# Side-chain chemistry of a minibinder against a NifB/NifX family protein

The site on this NifB/NifX family molybdenum-iron cluster-binding protein from Fundidesulfovibrio posed a mixed chemical problem. Built mostly from loops, it placed acidic and basic side chains among nonpolar ones, so a binder had to cover hydrophobic surface without stranding charges away from water.

Target sequence: MRSKRVLIPLYRDEVAPRFDLASAALVAVVTPGEEAIPTTDFLLPQPSAEGVCDLVLQKDVDVVICGAIEEEYYHYLRWKRVEVLDNVAAPARVALERFAKGALRAGDILFAKGGSDAR

Starting binder, 87 residues: DDYEMSEETREEAIEVIREIVDSIKGPATVTIEEYNDRVIARITTEDGDRYTIRVWVDDGELEVAISKRKPGSNGAVVEMETIRIAQ

Predicted structure:
């Protein structure tokens, strides 16, 4: 069983709606069987898709969890053998925890609902 | 982001979504899901284009993020737009 390094571009405490506009990212180390998920936040004061991609490579990231990402960068990351779970709308910690359980899918929406409308 | 959206703001968010849907040509399937602090719509047109619209409150304004995906793409977004609407 091996750890996976996960990067999430951030908007406040959420997965950034746009990959290219995130001014911060977290990098987490997810180890199967461990409850703790150590994370480190990085600032991206001049947001760009290229800057996020550079951080992914610099930190040996295995998986990106993100919102909207342009085709060019999606394919670039996949070409670099980085898994991309895109179009995720969620608090970043919730997405990360769901990923750690093996249940996160691209396109997931994980915000709280106020009723019984989940179907 | 840290609070529940008021009923009035939720109604405004849904109205914005409907205006965007009305601007999309042709028949479309629309699913609107309401969450405590945002509204998210997914639209699939007859031609297979897929839109996601997210509406939430940021700094007292509605923030609207729209992304479009083409049929047969690997899920990657081909168009993105962000709109802020003063309340």

All structures, and the effect of every substitution, were computed rather than measured. Each round modified the parent sequence, meaning the best binder up to that point, and was compared with it.

## The two flanking loops and their adjoining strands

Round 1 put arginine in place of both Glu34 and Asn36, and the predicted effect was neutral. Position 34, on binder strand 1, gained a backbone hydrogen bond with target Gly114. Loop position 36 kept its backbone bond with target Ala112 but lost its other contacts. Gain and loss may have cancelled, and the parent sequence stood.

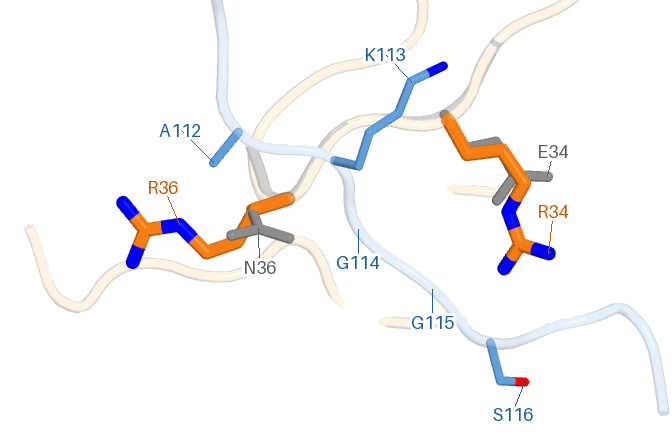
Arginine in place of Glu34 and Asn36, with old side chains gray, new ones orange, and target Ala112 through Ser116 blue. In every panel, a dashed line is a polar contact in that particular model; a bond that most other predictions lack is treated as absent in the text.

In round 2, proline in place of Ala76 and isoleucine in place of Met80 had a negative predicted effect. Loop residue Ala76 had rested against target Glu71 and Tyr74, while Met80, on strand 5, had reached target Arg18, Ala68 and Glu70. The variant could not be placed reliably, and neither substitution could be blamed alone.

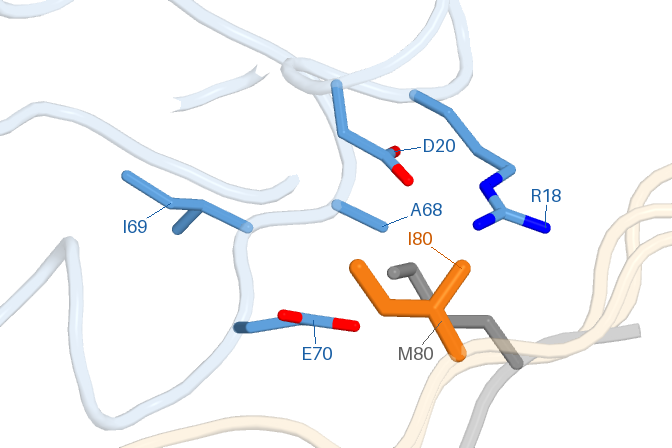
Isoleucine in place of Met80, near target Arg18, Ala68 and Glu70.

Round 3 combined tryptophan in place of Tyr35 with arginine in place of Val78; the predicted effect was negative. Loop residue Tyr35 had nestled against target Ile109, Phe111, Ala112 and Lys113, whereas Val78, on strand 5, only grazed target Glu71. The larger ring may have fitted poorly, but no dependable binding geometry emerged to show this.

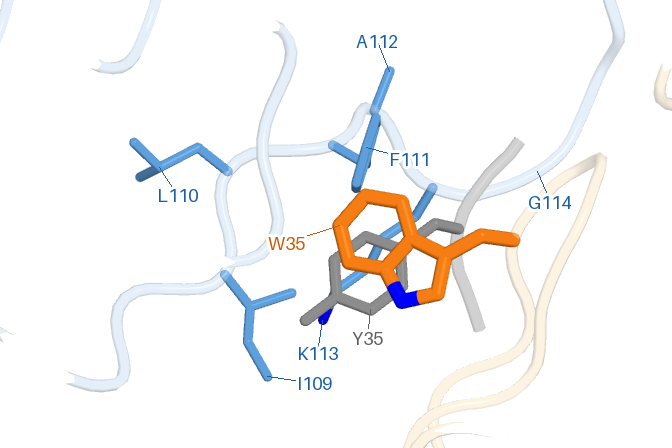
Tryptophan in place of Tyr35, beside target Ile109 through Gly114.

Serine in place of Tyr35 and aspartate in place of Asn74 gave a negative predicted effect in round 4. Serine removed the aromatic ring, and aspartate added charge at a binder loop position that had touched target Tyr74 and hydrogen-bonded to it through the backbone. The variant's placement was uncertain, and either change could have been responsible.

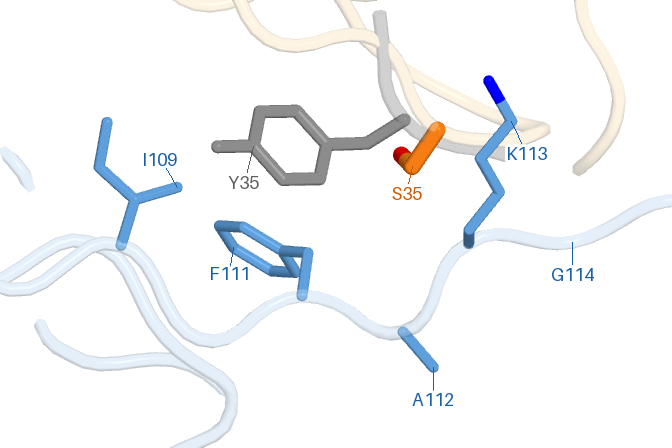
Serine in place of Tyr35, near target Ile109, Phe111, Ala112 and Lys113.

Round 5 tested methionine in place of Arg42, on strand 2, with a neutral predicted effect. Arginine's hydrogen bond to the backbone of target Gly107 and its contact with target Ile109 disappeared, as did a salt bridge from binder Arg69 to target Asp86. These contacts appeared dispensable, although methionine was not adopted.

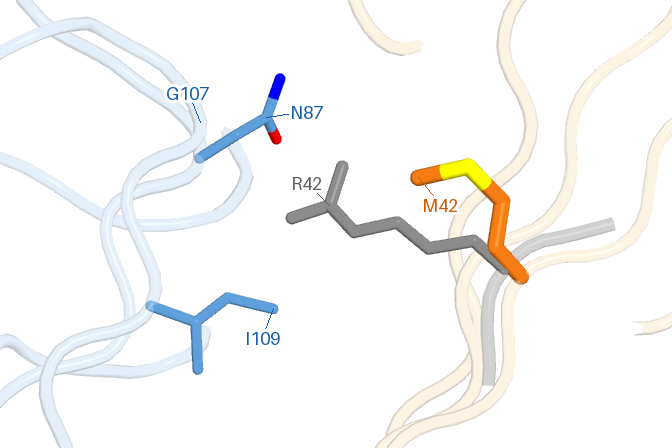
Methionine in place of Arg42, near target Asn87, Gly107 and Ile109.

For glutamine in place of Tyr35, in round 6, the predicted effect was negative. No reliable arrangement of the complex was found. This single substitution isolated position 35 and, in keeping with the tryptophan and serine variants, suggested that the surface around target Ile109 and Phe111 preferred a ring of tyrosine's size.

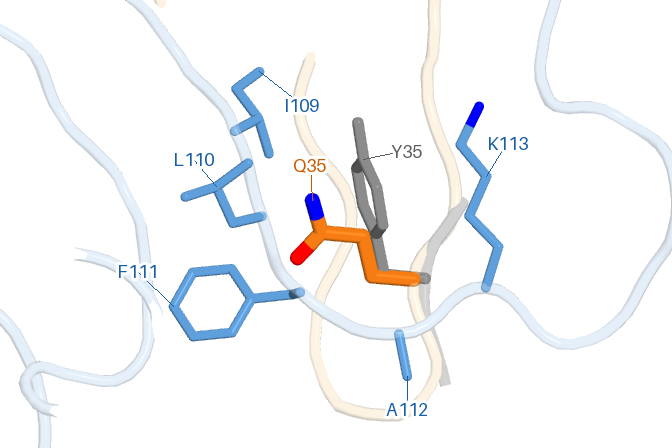
Glutamine in place of Tyr35, overlaid on the earlier design's pose beside target Ile109 through Lys113.

## The central strands and the loop after strand 1

Round 7 introduced glutamine in place of Arg54, on strand 3, and the predicted effect was positive. Arginine had lain against target Pro17 and Ala89, whereas glutamine only brushed target Ala89 and Phe111. Since contact diminished, the benefit may have come from removing a bulky, charged group from a nonpolar patch. Gln54 entered the parent sequence.

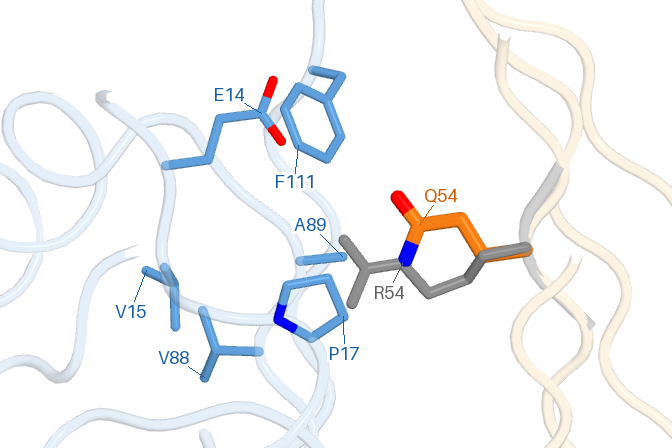
Glutamine in place of Arg54, near target Pro17, Ala89 and Phe111.

Lysine in place of Glu34 and leucine in place of Asn36 made no appreciable predicted difference in round 8. Lys34 formed a backbone hydrogen bond with target Gly114 and touched target Gly115, while Leu36 preserved the backbone bond with target Ala112. Bonds between main chains need no particular side chain, which may explain the tolerance. Neither substitution was kept.

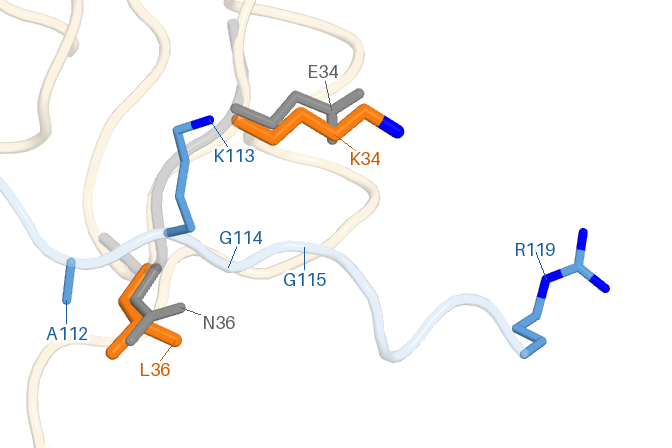
Lysine in place of Glu34 and leucine in place of Asn36, beside target Ala112 through Gly115.

Round 9 put glutamine in place of Ser67, on strand 4. The predicted effect was negative. Serine had scarcely reached target Ala68 and Asn87; glutamine pressed against both and hydrogen-bonded to target Asp86. These added contacts did not explain the result.

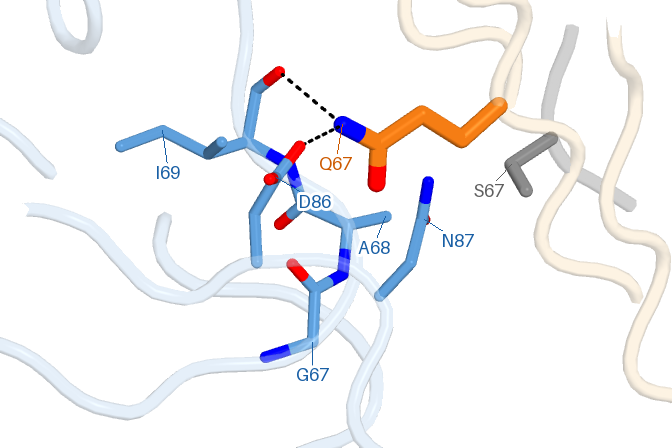
Glutamine in place of Ser67, near target Ala68, Asp86 and Asn87.

In round 10, arginine in place of Asn36 together with alanine in place of Arg38 produced a negative predicted effect. Loop residue Arg38 had formed a salt bridge with target Glu14 and leaned on target Phe111, and alanine did neither. Position 36 also lost its hydrogen bonds, and a new contact between binder Tyr3 and target Arg12 did not compensate. Because Arg36 had been tolerated in round 1, losing Arg38 was the likelier cause, though it was not tested alone.

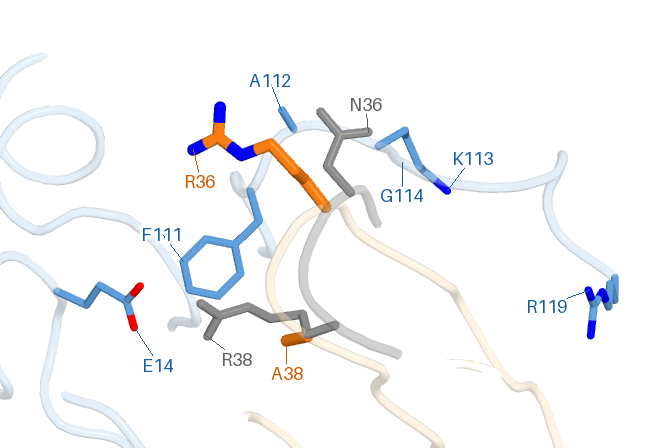
Arginine in place of Asn36 and alanine in place of Arg38, near target Glu14, Phe111 and Ala112.

## The loop facing the target helix

Round 11 tested proline in place of Ala76 by itself, and the predicted effect was strongly positive. In this parent sequence alanine contacted only target Tyr74, whereas proline also met target Ile69 and Glu71. Binder Lys70 gained a salt bridge with target Glu71, and binder Val77 and Val78 settled against target Glu70 and Glu71, respectively. Elsewhere, binder Glu33 lost its salt bridge with target Lys113, and binder Arg42 drew back from target Ile109.

Proline's ring restricts the backbone and may have held the loop in a complementary shape. Pro76 was carried forward. The result cast suspicion on Ile80 in round 2, although the parent sequence had since changed at position 54.

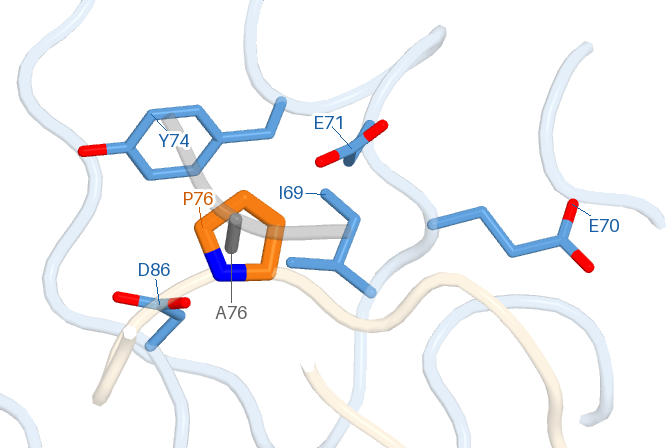
Proline in place of Ala76, near target Ile69, Glu71 and Tyr74.

## Strand 2 and the loop before it

Threonine in place of Ile40, on strand 2, had a strongly negative predicted effect in round 12. Isoleucine had packed against target Ile109, which the smaller, more polar threonine hardly reached. Distant contacts changed too: binder Lys70 lost its salt bridge with target Glu71, and binder Arg69 switched from target Asn87 to Asp86. The hydrophobic pairing probably helped to seat the whole binder.

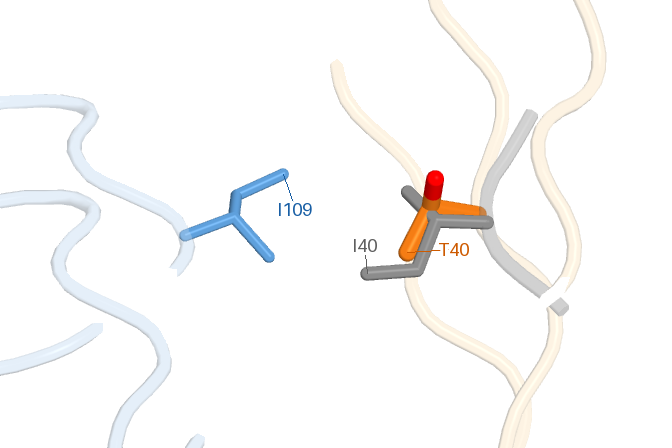
Threonine in place of Ile40, beside target Ile109.

Round 13 put lysine in place of both Asp37 and Arg42, with a large positive predicted effect. Loop residue Asp37 had sat near the like charge of target Glu14; Lys37 formed a salt bridge with it and lay against target Phe111. Position 42 remained marginal. Binder Glu33 regained its salt bridge with target Lys113, and binder Glu34 gained a backbone bond with target Gly114. Turning repulsion into attraction was the most plausible explanation, but the substitutions were not separated. Both joined the parent sequence.

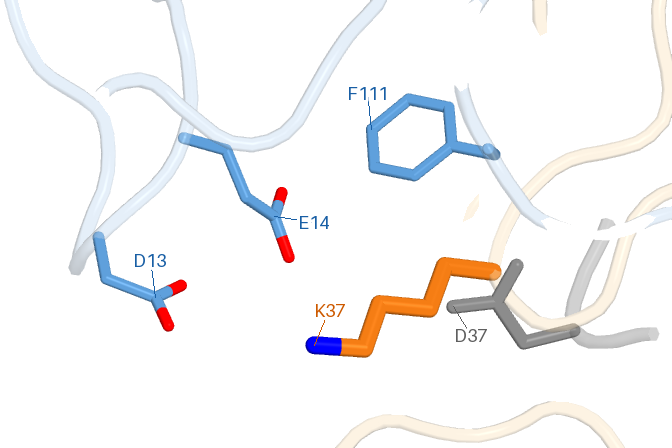
Lysine in place of Asp37, near target Asp13, Glu14 and Phe111.

## Strand 5 and the loop before it

With leucine in place of Glu81, in round 14, the predicted effect was neutral. Both side chains merely skimmed target Arg18, suggesting that this strand 5 position contributed little. Binder Asp58 lost its packing against target Tyr11, and the parent sequence was retained.

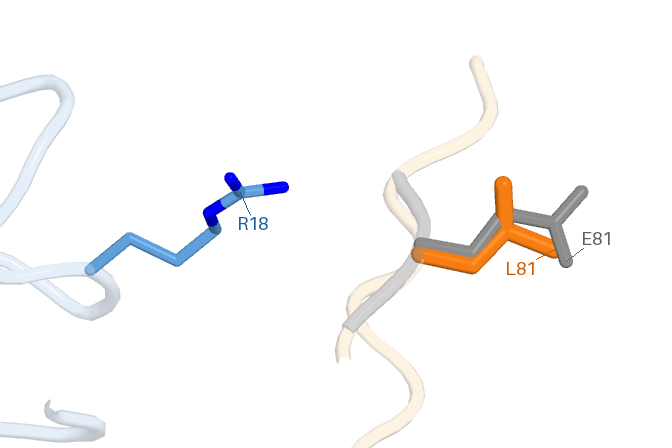
Leucine in place of Glu81, beside target Arg18.

Round 15 restored alanine in place of Pro76, and the predicted effect was negative. Alanine kept contact with target Glu71 but not target Tyr74. The salt bridge from binder Lys70 vanished, along with backbone hydrogen bonds from binder Asn74 and Gly75 to target Asn87, consistent with proline organizing the surrounding loop.

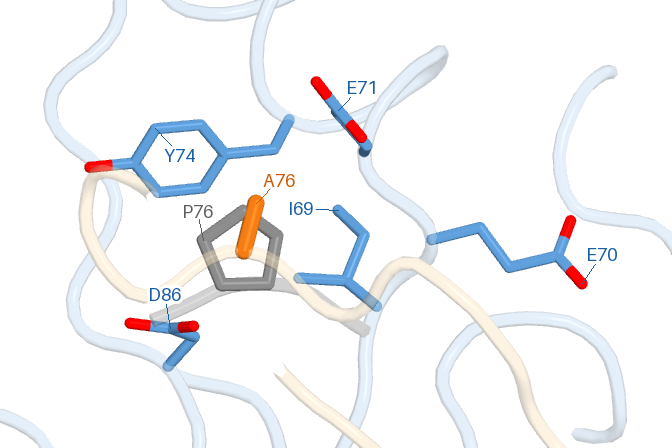
Alanine in place of Pro76, near target Ile69, Glu71 and Tyr74.

Methionine in place of Pro76 yielded a negative predicted effect in round 16. Methionine touched target Glu71 and Tyr74 and extended to target His75. However, the loop lost its backbone bonds to target Asn87, and binder Val77 lost its bond with target Ile69. Backbone shape therefore seemed to matter more here than side-chain reach.

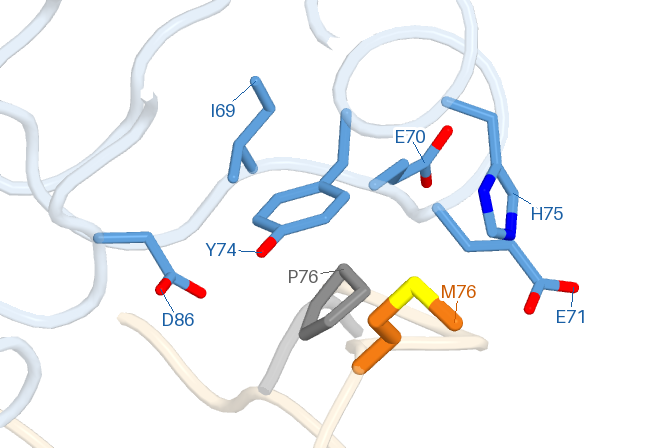
Methionine in place of Pro76, near target Glu71, Tyr74 and His75.

## The interface as a whole

The best design came from round 13 and carried Lys37, Lys42, Gln54 and Pro76. Relative to the starting binder, their combined predicted effect was strongly positive, and the interface was modelled with confidence.

Final sequence: DDYEMSEETREEAIEVIREIVDSIKGPATVTIEEYNKRVIAKITTEDGDRYTIQVWVDDGELEVAISKRKPGSNGPVVEMETIRIAQ

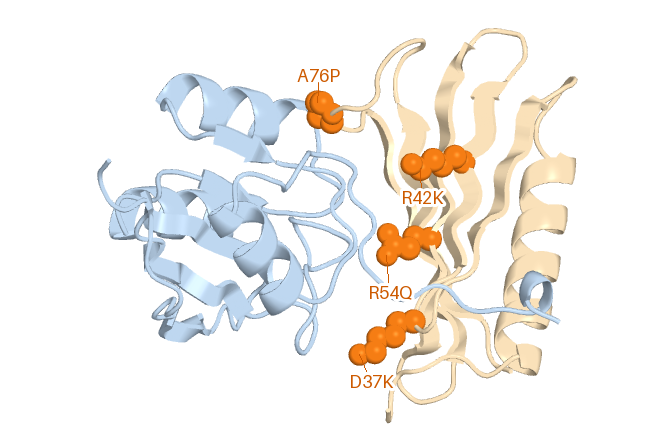
The whole final complex, with the target pale blue, the binder pale orange, and side chains that differ from the start as orange spheres.

On one flank, the predictions favored tyrosine at binder position 35 and hydrophobic isoleucine at 40, both against target Ile109, with positive side chains at 37 and 38 facing target Glu14. On the other, they favored proline at binder position 76, in a loop whose backbone bonded to target Ile69, Glu71 and Asn87, and more tentatively methionine at 80. Between these flanks, neutral glutamine was preferred to arginine at 54. Binder Trp56 and Asp58 engaged the patch formed by target Tyr11, Arg12 and Pro17, but were never varied.

Binder positions 34, 36, 42 and 81 appeared more permissive. The predictions argued against a small polar residue at 40, glutamine at 35 or 67, and replacing Pro76, and probably also against an acid at 37 or trimming Arg38. Overall, they favored matched charge, snug hydrophobic packing and a well-held loop over simply adding contacts.